User: The target is a HEAT repeat domain-containing protein from the Bacillus cereus group: MEELKKRLVSTNIIERDKAIEEIIKSDLLSLRGELINIIEHGPTYAKVGAAKAFSQIATEEDIDTLKRILKMKSWHIRVEAIHGIYKVCGADSAEELTPLLKDKAYGVRVEVEKILNQLAQEKYPLK

The starting minibinder is: SDLTPEERRERARYIGRGYARRMSAIFRRNGVSEADIRAFKRLYRRYVDGEASADEVFDFFDDMTEHSRFGKEASDIVLKLLFAPRN

Folding the sequences together gives this model.
Amino acid sequence: MEELKKRLVSTNIIERDKAIEEIIKSDLLSLRGELINIIEHGPTYAKVGAAKAFSQIATEEDIDTLKRILKMKSWHIRVEAIHGIYKVCGADSAEELTPLLKDKAYGVRVEVEKILNQLAQEKYPLK
Amino acid sequence: SDLTPEERRERARYIGRGYARRMSAIFRRNGVSEADIRAFKRLYRRYVDGEASADEVFDFFDDMTEHSRFGKEASDIVLKLLFAPRN
Repeated sequence: MEELKKRLVSTNIIERDKAIEEIIKSDLLSLRGELINIIEHGPTYAKVGAAKAFSQIATEEDIDTLKRILKMKSWHIRVEAIHGIYKVCGADSAEELTPLLKDKAYGVRVEVEKILNQLAQEKYPLK
Repeated sequence: SDLTPEERRERARYIGRGYARRMSAIFRRNGVSEADIRAFKRLYRRYVDGEASADEVFDFFDDMTEHSRFGKEASDIVLKLLFAPRN
């Protein structure tokens, strides 16, 4: 546990990526608090990876945190929160994500468009 | 290692130039302006030399790509390269 926390903020990308993969694979919800701390207060180089890990282990109790992350300055971090909201809310994510079709970042608009198209296909399948 | 401080700096600069070239190609393919690419390379060299922080580099990268056709796939590749030279 303390070793994973240290690896999450390592300057070595390989160590960070392995820690993130371990958290996701094992659904390590006990690290939720540390991931939030890194996203909000950690070194900038570690924030995107922490947002990815947090988003992929997130549950319904995390929706307010995911909504805060959606408002962060970095579009790289906002994209990870978009995937988190989609994971947690499924079809209900359309309401939260639709305004982001107007996000100033191209990368955000593309990711939201992909998700909304996916949701539309699931709701109105063409036989 | 037996490298002098100057030799270590020279090696880091050589390695950093390689990473900067790779990232610049990705930036160019994804619509980042040549002026922004030049500014990024200047900042990145300062980062490799220890004169600029990782926060400064990430913030510049983030701002620079926000106004271009830069997507998640390209971002994931660059994020793996961005801080590698300082290992």

Where do they meet?

Model: The binder's third and fourth helices and their connecting loop cover a largely helical site, running from target Thr44 and Tyr45 across Ser74, Trp75 and His76 to Tyr106. All structures and binding effects here are computed, not measured. Each step modifies the template, the best design so far.

User: Binder Asp62 hydrogen-bonds to target Ser74, His76 and the Trp75 backbone, while binder Ser75 touches Trp75 and bonds to His76. Predict the consequence of D62T with S75D.

Model: Probably weaker engagement, so the template stays. Thr62 bonds only to target His76, though Asp75 keeps serine's partners. Branched threonine may be unable to reproduce aspartate's bonding pattern.

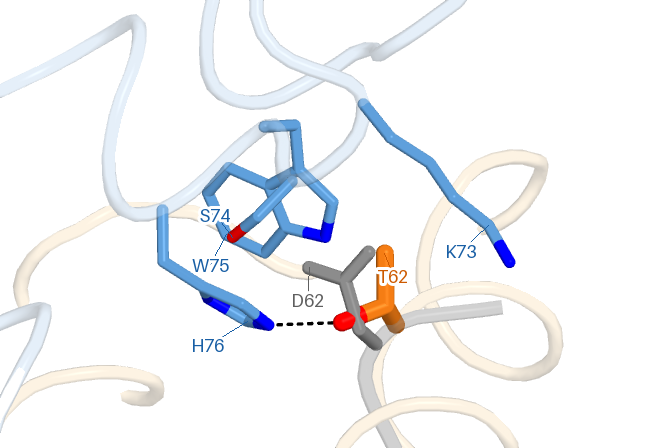
D62T beside target Ser74, Trp75 and His76, with the old side chain gray, the new one orange and target residues blue. Throughout, dashed lines are the polar contacts of just the one model drawn; the text goes by what most predictions agree on, which may be fewer bonds.

User: Binder Phe70, in the loop, rests on target Trp75. What would you expect D62N with F70I to do to binding strength?

Model: Probably little, and neither is kept. Asn62 still bonds to target Ser74 and the Trp75 backbone, while Ile70 only grazes Trp75. Asparagine's close resemblance to aspartate in shape may make it tolerable.

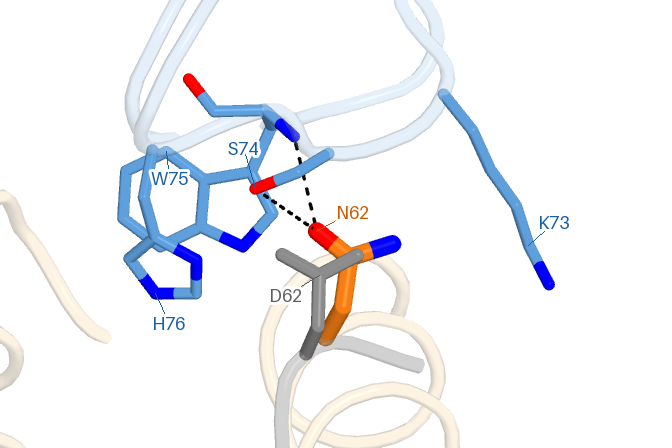
D62N beside target Ser74, Trp75 and His76.

User: Binder Phe61, on the third helix, leans against target His76. Do F61H and D62A leave affinity intact?

Model: No, predicted affinity drops, and both are discarded. His61 hydrogen-bonds to target His76, but Ala62 has no polar side chain and hardly reaches Ser74, Trp75 or His76. Losing aspartate's bonds is the likely cost.

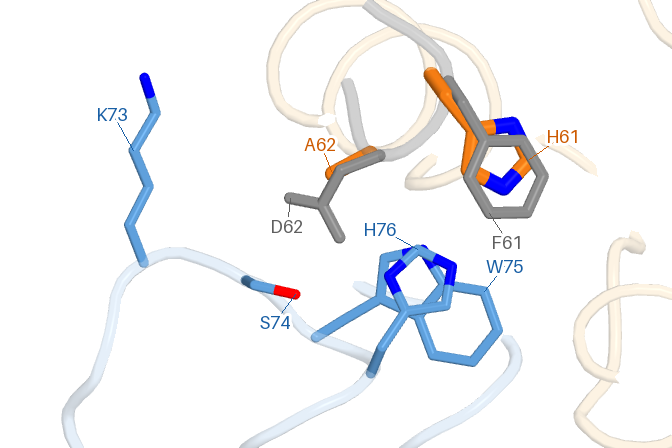
D62A and F61H near target Ser74, Trp75 and His76.

User: Binder Phe83, on the fourth helix, lies against target Tyr45. Does F83M with F61Y improve binding?

Model: No, the prediction is roughly neutral, so the template stands. Tyr61 adds a hydrogen bond to target His76, while Met83 only brushes Tyr45. Gain and loss may cancel, or neither may matter much.

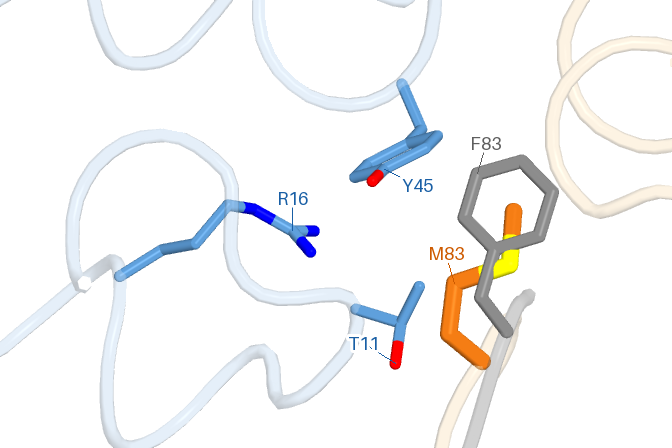
F83M near target Thr11, Arg16 and Tyr45.

User: Binder Lys72 contacts target Val79, His83 and Glu111 and forms a salt bridge with Glu80. Predict the effect of K72P with S75P.

Model: Probably weaker engagement, so neither carries forward. Both prolines touch the target, but the bridge to its Glu80 and the hydrogen bond to its His76 disappear. Proline also lacks a backbone NH and may strain the binder's fourth helix.

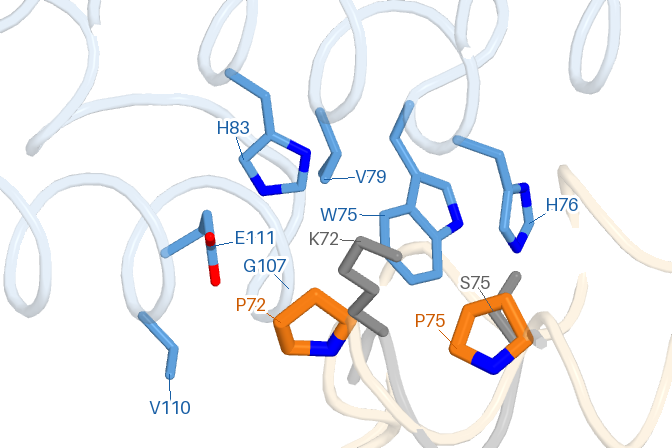
K72P and S75P near target Trp75, His76, Val79 and Glu111.

User: On the third helix, binder Ala54 touches target Tyr45, and binder Asp59 scarcely reaches target Thr44. What should A54L with D59E do to binding?

Model: Probably strengthen it, and this becomes the template. Leu54 spans target Thr11 and Tyr45, while Glu59 sits against Thr44 and hydrogen-bonds to it. Both longer side chains seem to close gaps, though their contributions aren't separated here.

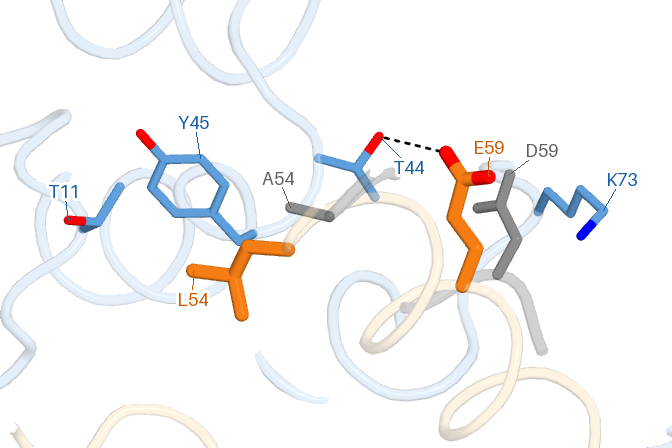
A54L and D59E near target Thr11, Thr44 and Tyr45.

User: Binder Gly71, in the loop, lies just within reach of target Trp75, Tyr106 and Gly107. Does affinity survive G71L with E59D, which shortens the side chain bonded to target Thr44?

Model: Yes, predicted affinity is intact, but without a gain the template stays. Asp59 loses the bond, while Leu71 settles against target Tyr106 and Val110. Either the new nonpolar contact compensates or that bond is worth little.

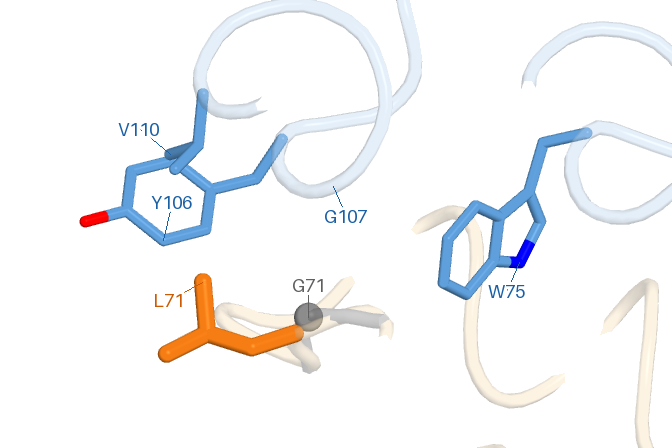
G71L near target Trp75, Tyr106 and Val110.

User: Binder Asp62 and Ser75 both still bond to target His76. Do D62E and S75N improve binding?

Model: No, predicted binding is far worse, and both are dropped. Glu62 still bonds to target Ser74 and His76, and Asn75 to His76, but binder Leu54 leaves target Thr11 and binder Thr65 no longer rests on Trp75. Longer side chains here may shift the binder's fit.

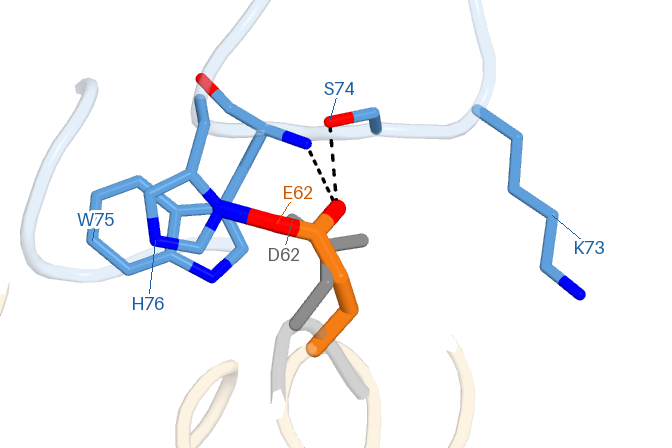
D62E beside target Ser74, Trp75 and His76.

User: Binder loop residue Arg69 lies on target Tyr106, and binder Ala84 skims target Ile13. Predict the consequence of R69F with A84H.

Model: Probably weaker engagement, so the template holds. Phe69 also lies on target Tyr106, and His84 only skims Ile13 and Ile14. Binder Phe58 loses touch with target Tyr45, but the contacts offer no clear explanation.

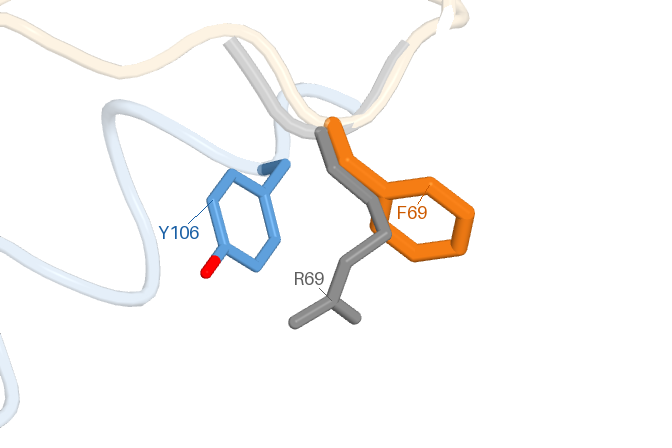
R69F beside target Tyr106.

User: Binder Phe58 nestles among target Thr44, Tyr45, Val48 and His76. What would you expect from F58H with S75V, which replaces the serine bonded to His76?

Model: Probably much weaker binding, so neither is kept. No reliable bound arrangement emerges. Histidine may be too polar for that partly nonpolar patch, and valine cannot make serine's hydrogen bond, but either could be responsible.

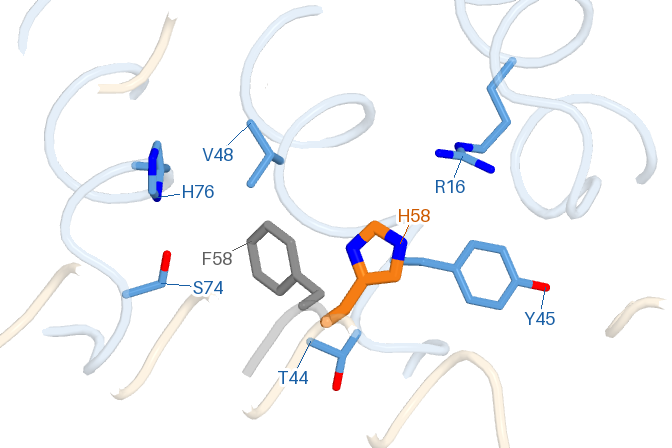
F58H among target Thr44, Tyr45, Val48 and His76.

User: Binder Leu54 covers target Thr11 and Tyr45, and binder Phe83 now touches target Ile13, Arg16 and Tyr45. Do L54A and F83G preserve affinity?

Model: No, predicted affinity falls, and the template stays. Ala54 reaches only target Tyr45, and Gly83 makes just glancing contact with Asn12 and Ile13. Trimming both probably removes too much packing around Tyr45.

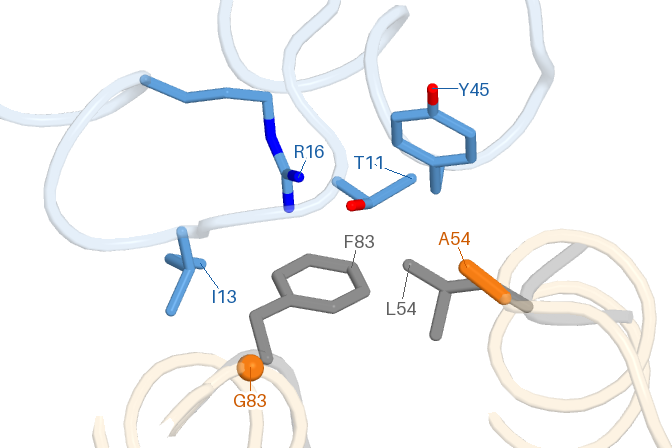
F83G and L54A near target Thr11, Ile13, Arg16 and Tyr45.

User: Binder Phe58 and Phe83 both touch target Tyr45. Does F58Y with F83A improve binding?

Model: No, it is predicted to be about neutral and isn't adopted. Tyr58 stays on target Tyr45 and hydrogen-bonds to Arg16, while Ala83 touches only Ile13. The new bond may offset lost packing, and a large ring at binder position 83 looks dispensable.

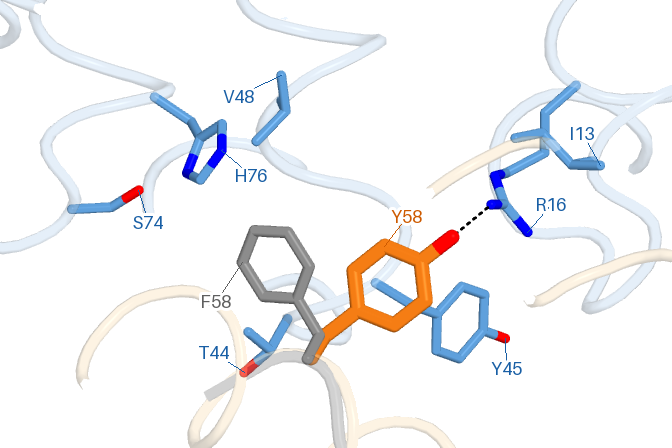
F58Y near target Arg16, Thr44 and Tyr45.

User: Binder Thr65 sits against target Trp75 and hydrogen-bonds to it, while binder Phe61 touches target His76. Predict the effect of F61Q with T65Y.

Model: Probably far weaker engagement, so both are set aside. The binder has no dependable placement. A bulky tyrosine may not fit where threonine meets target Trp75, though Gln61 could contribute.

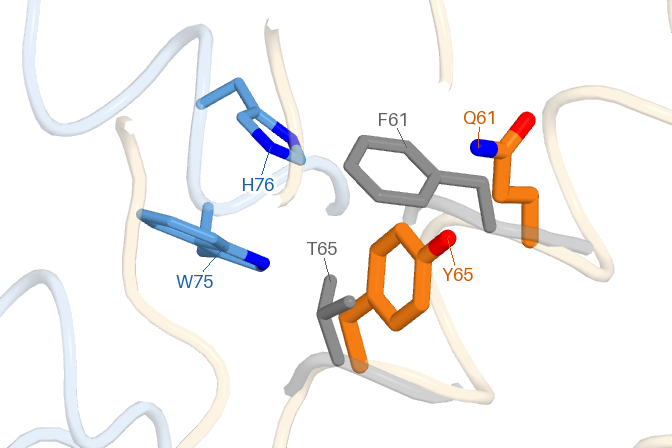
T65Y and F61Q near target Trp75 and His76.

User: Binder Pro85 lightly touches target Ile14. What should P85F do to binding together with D62Q, replacing the aspartate at target Ser74 and His76?

Model: Probably weaken it greatly, leaving the template unchanged. Gln62 bonds to target Ser74 but not His76, and Phe85 finds no lasting partner. Binder Leu54 again leaves target Thr11, as with Glu62, suggesting that position 62 needs a short side chain.

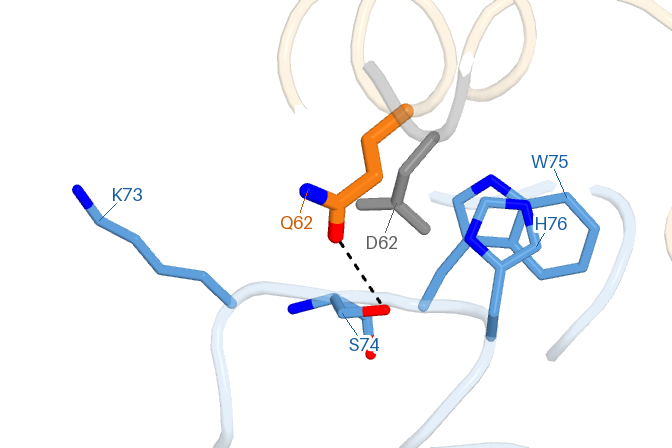
D62Q beside target Ser74, Trp75 and His76.

User: Binder Glu66 forms salt bridges with target Arg78 and Lys104. Binder Glu59 and Thr65 bond to target Thr44 and Trp75 respectively, and binder Lys80 grazes target Ile13. Do E59L, T65K, E66Q and K80M leave affinity intact?

Model: No, predicted affinity drops sharply, and none is kept. No trustworthy complex emerges. Removing acids and adding a lysine near the target's basic residues plausibly spoils the charge match, but no single replacement can be blamed.

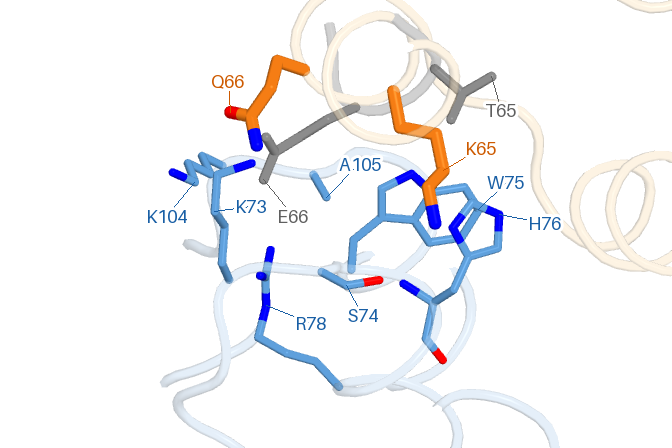
E66Q and T65K, laid onto the template's pose, near target Trp75, Arg78 and Lys104.

User: Binder Phe58 still sits among target Thr44, Tyr45, Val48 and His76, while binder Phe70 now only brushes target Trp75, Tyr106 and Gly107. Does F58Y with F70I improve binding?

Model: Yes, according to the prediction, and this is the new template. Tyr58 again rests on target Tyr45 and offers its hydroxyl to Arg16, while Ile70 remains peripheral. That bond is the likeliest benefit, though each replacement has appeared in a neutral pair and neither is tested alone.

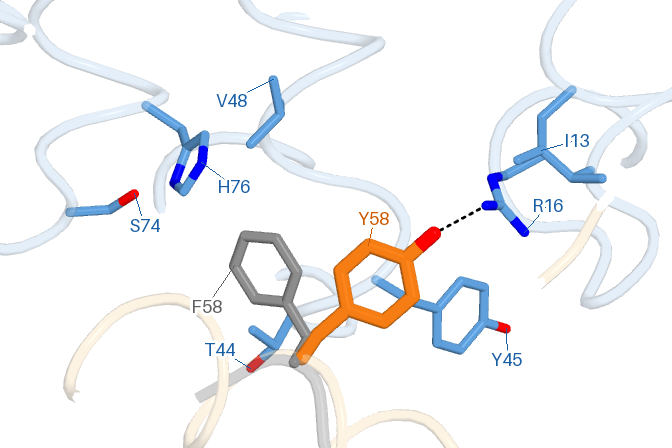
F58Y beside target Arg16, Tyr45 and Val48.

User: Binder Glu66 still pairs with target Arg78 and Lys104, binder Arg69 lies on target Tyr106, and binder Ile70 and Gly71 skirt target Trp75. Predict the consequence of E66A, R69M, I70W and G71F.

Model: Probably much weaker engagement, so the template stays. Ala66 makes a backbone hydrogen bond with target Tyr106 but loses the salt bridges. Met69 keeps to Tyr106, while Trp70 and Phe71 find no stable contact. Lost charge pairing is a likely cause, and the large rings may also disturb the loop.

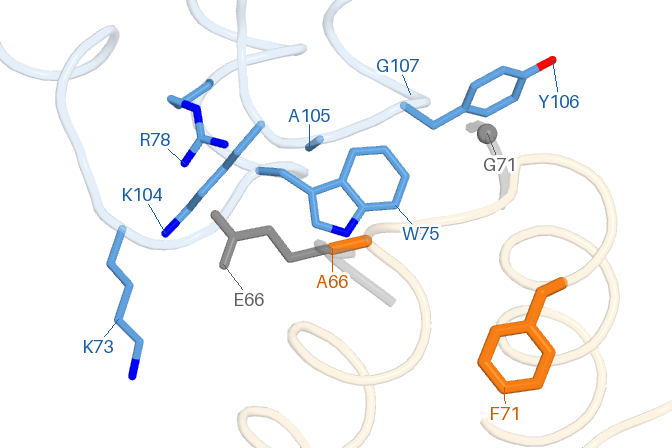
E66A and G71F near target Trp75, Arg78, Lys104 and Tyr106.

User: Binder Phe61 touches target His76, binder Phe83 touches target Ile13, and binder Leu79 and Lys80 have no consistent partners. What would you expect from F61H, L79M, K80R and F83G?

Model: Probably stronger binding, and all are kept. His61 only grazes target His76, and Met79, Arg80 and Gly83 are barely within reach of Ile13, which explains little. Elsewhere, binder Ile70 settles onto target Trp75 and binder Lys72 regains target Val79, so the benefit may be indirect. His61 and Gly83 each appear earlier in a weaker design, so their partners evidently matter.

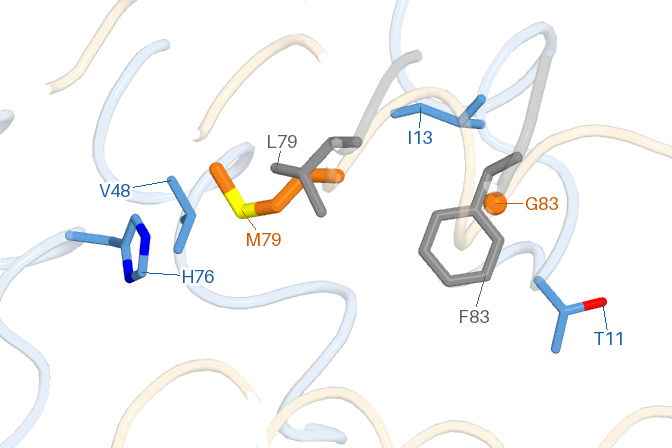
F83G and L79M near target Thr11, Ile13, Val48 and His76.

User: Which design is best overall?

Model: This one, carrying A54L, F58Y, D59E, F61H, F70I, L79M, K80R and F83G. Its interface is modelled with confidence, and it is predicted to bind far better than the start: SDLTPEERRERARYIGRGYARRMSAIFRRNGVSEADIRAFKRLYRRYVDGEASLDEVYEFHDDMTEHSRIGKEASDIVMRLLGAPRN

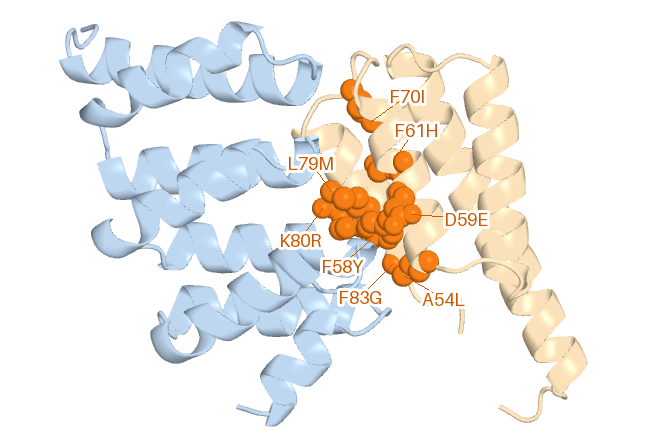
The final complex, with the target pale blue, the binder pale orange and side chains that differ from the start as orange spheres.

User: What does this target want from a binder?

Model: The predictions favor small polar side chains facing target Ser74, Trp75 and His76: binder Asp62, Thr65 and Ser75. Only asparagine appears tolerable in place of Asp62, and every design replacing Thr65 or Ser75 fares worse, though always alongside other replacements.

Around target Tyr45, they favor nonpolar bulk at binder position 54 and an aromatic ring at 58, with tyrosine adding a bond to target Arg16. Binder Asp55 and Glu59 hydrogen-bond around target Thr44, although Glu59 seems less critical.

They also favor matched charges: binder Glu66 with target Arg78 and Lys104, binder Asp63 with target Lys73, and binder Lys72 with target Glu80. Binder positions 61, 70 and 83 are more forgiving. The changes to avoid are lengthening or stripping Asp62, enlarging Thr65, neutralizing Glu66, putting prolines in the fourth helix and loading the loop with large rings.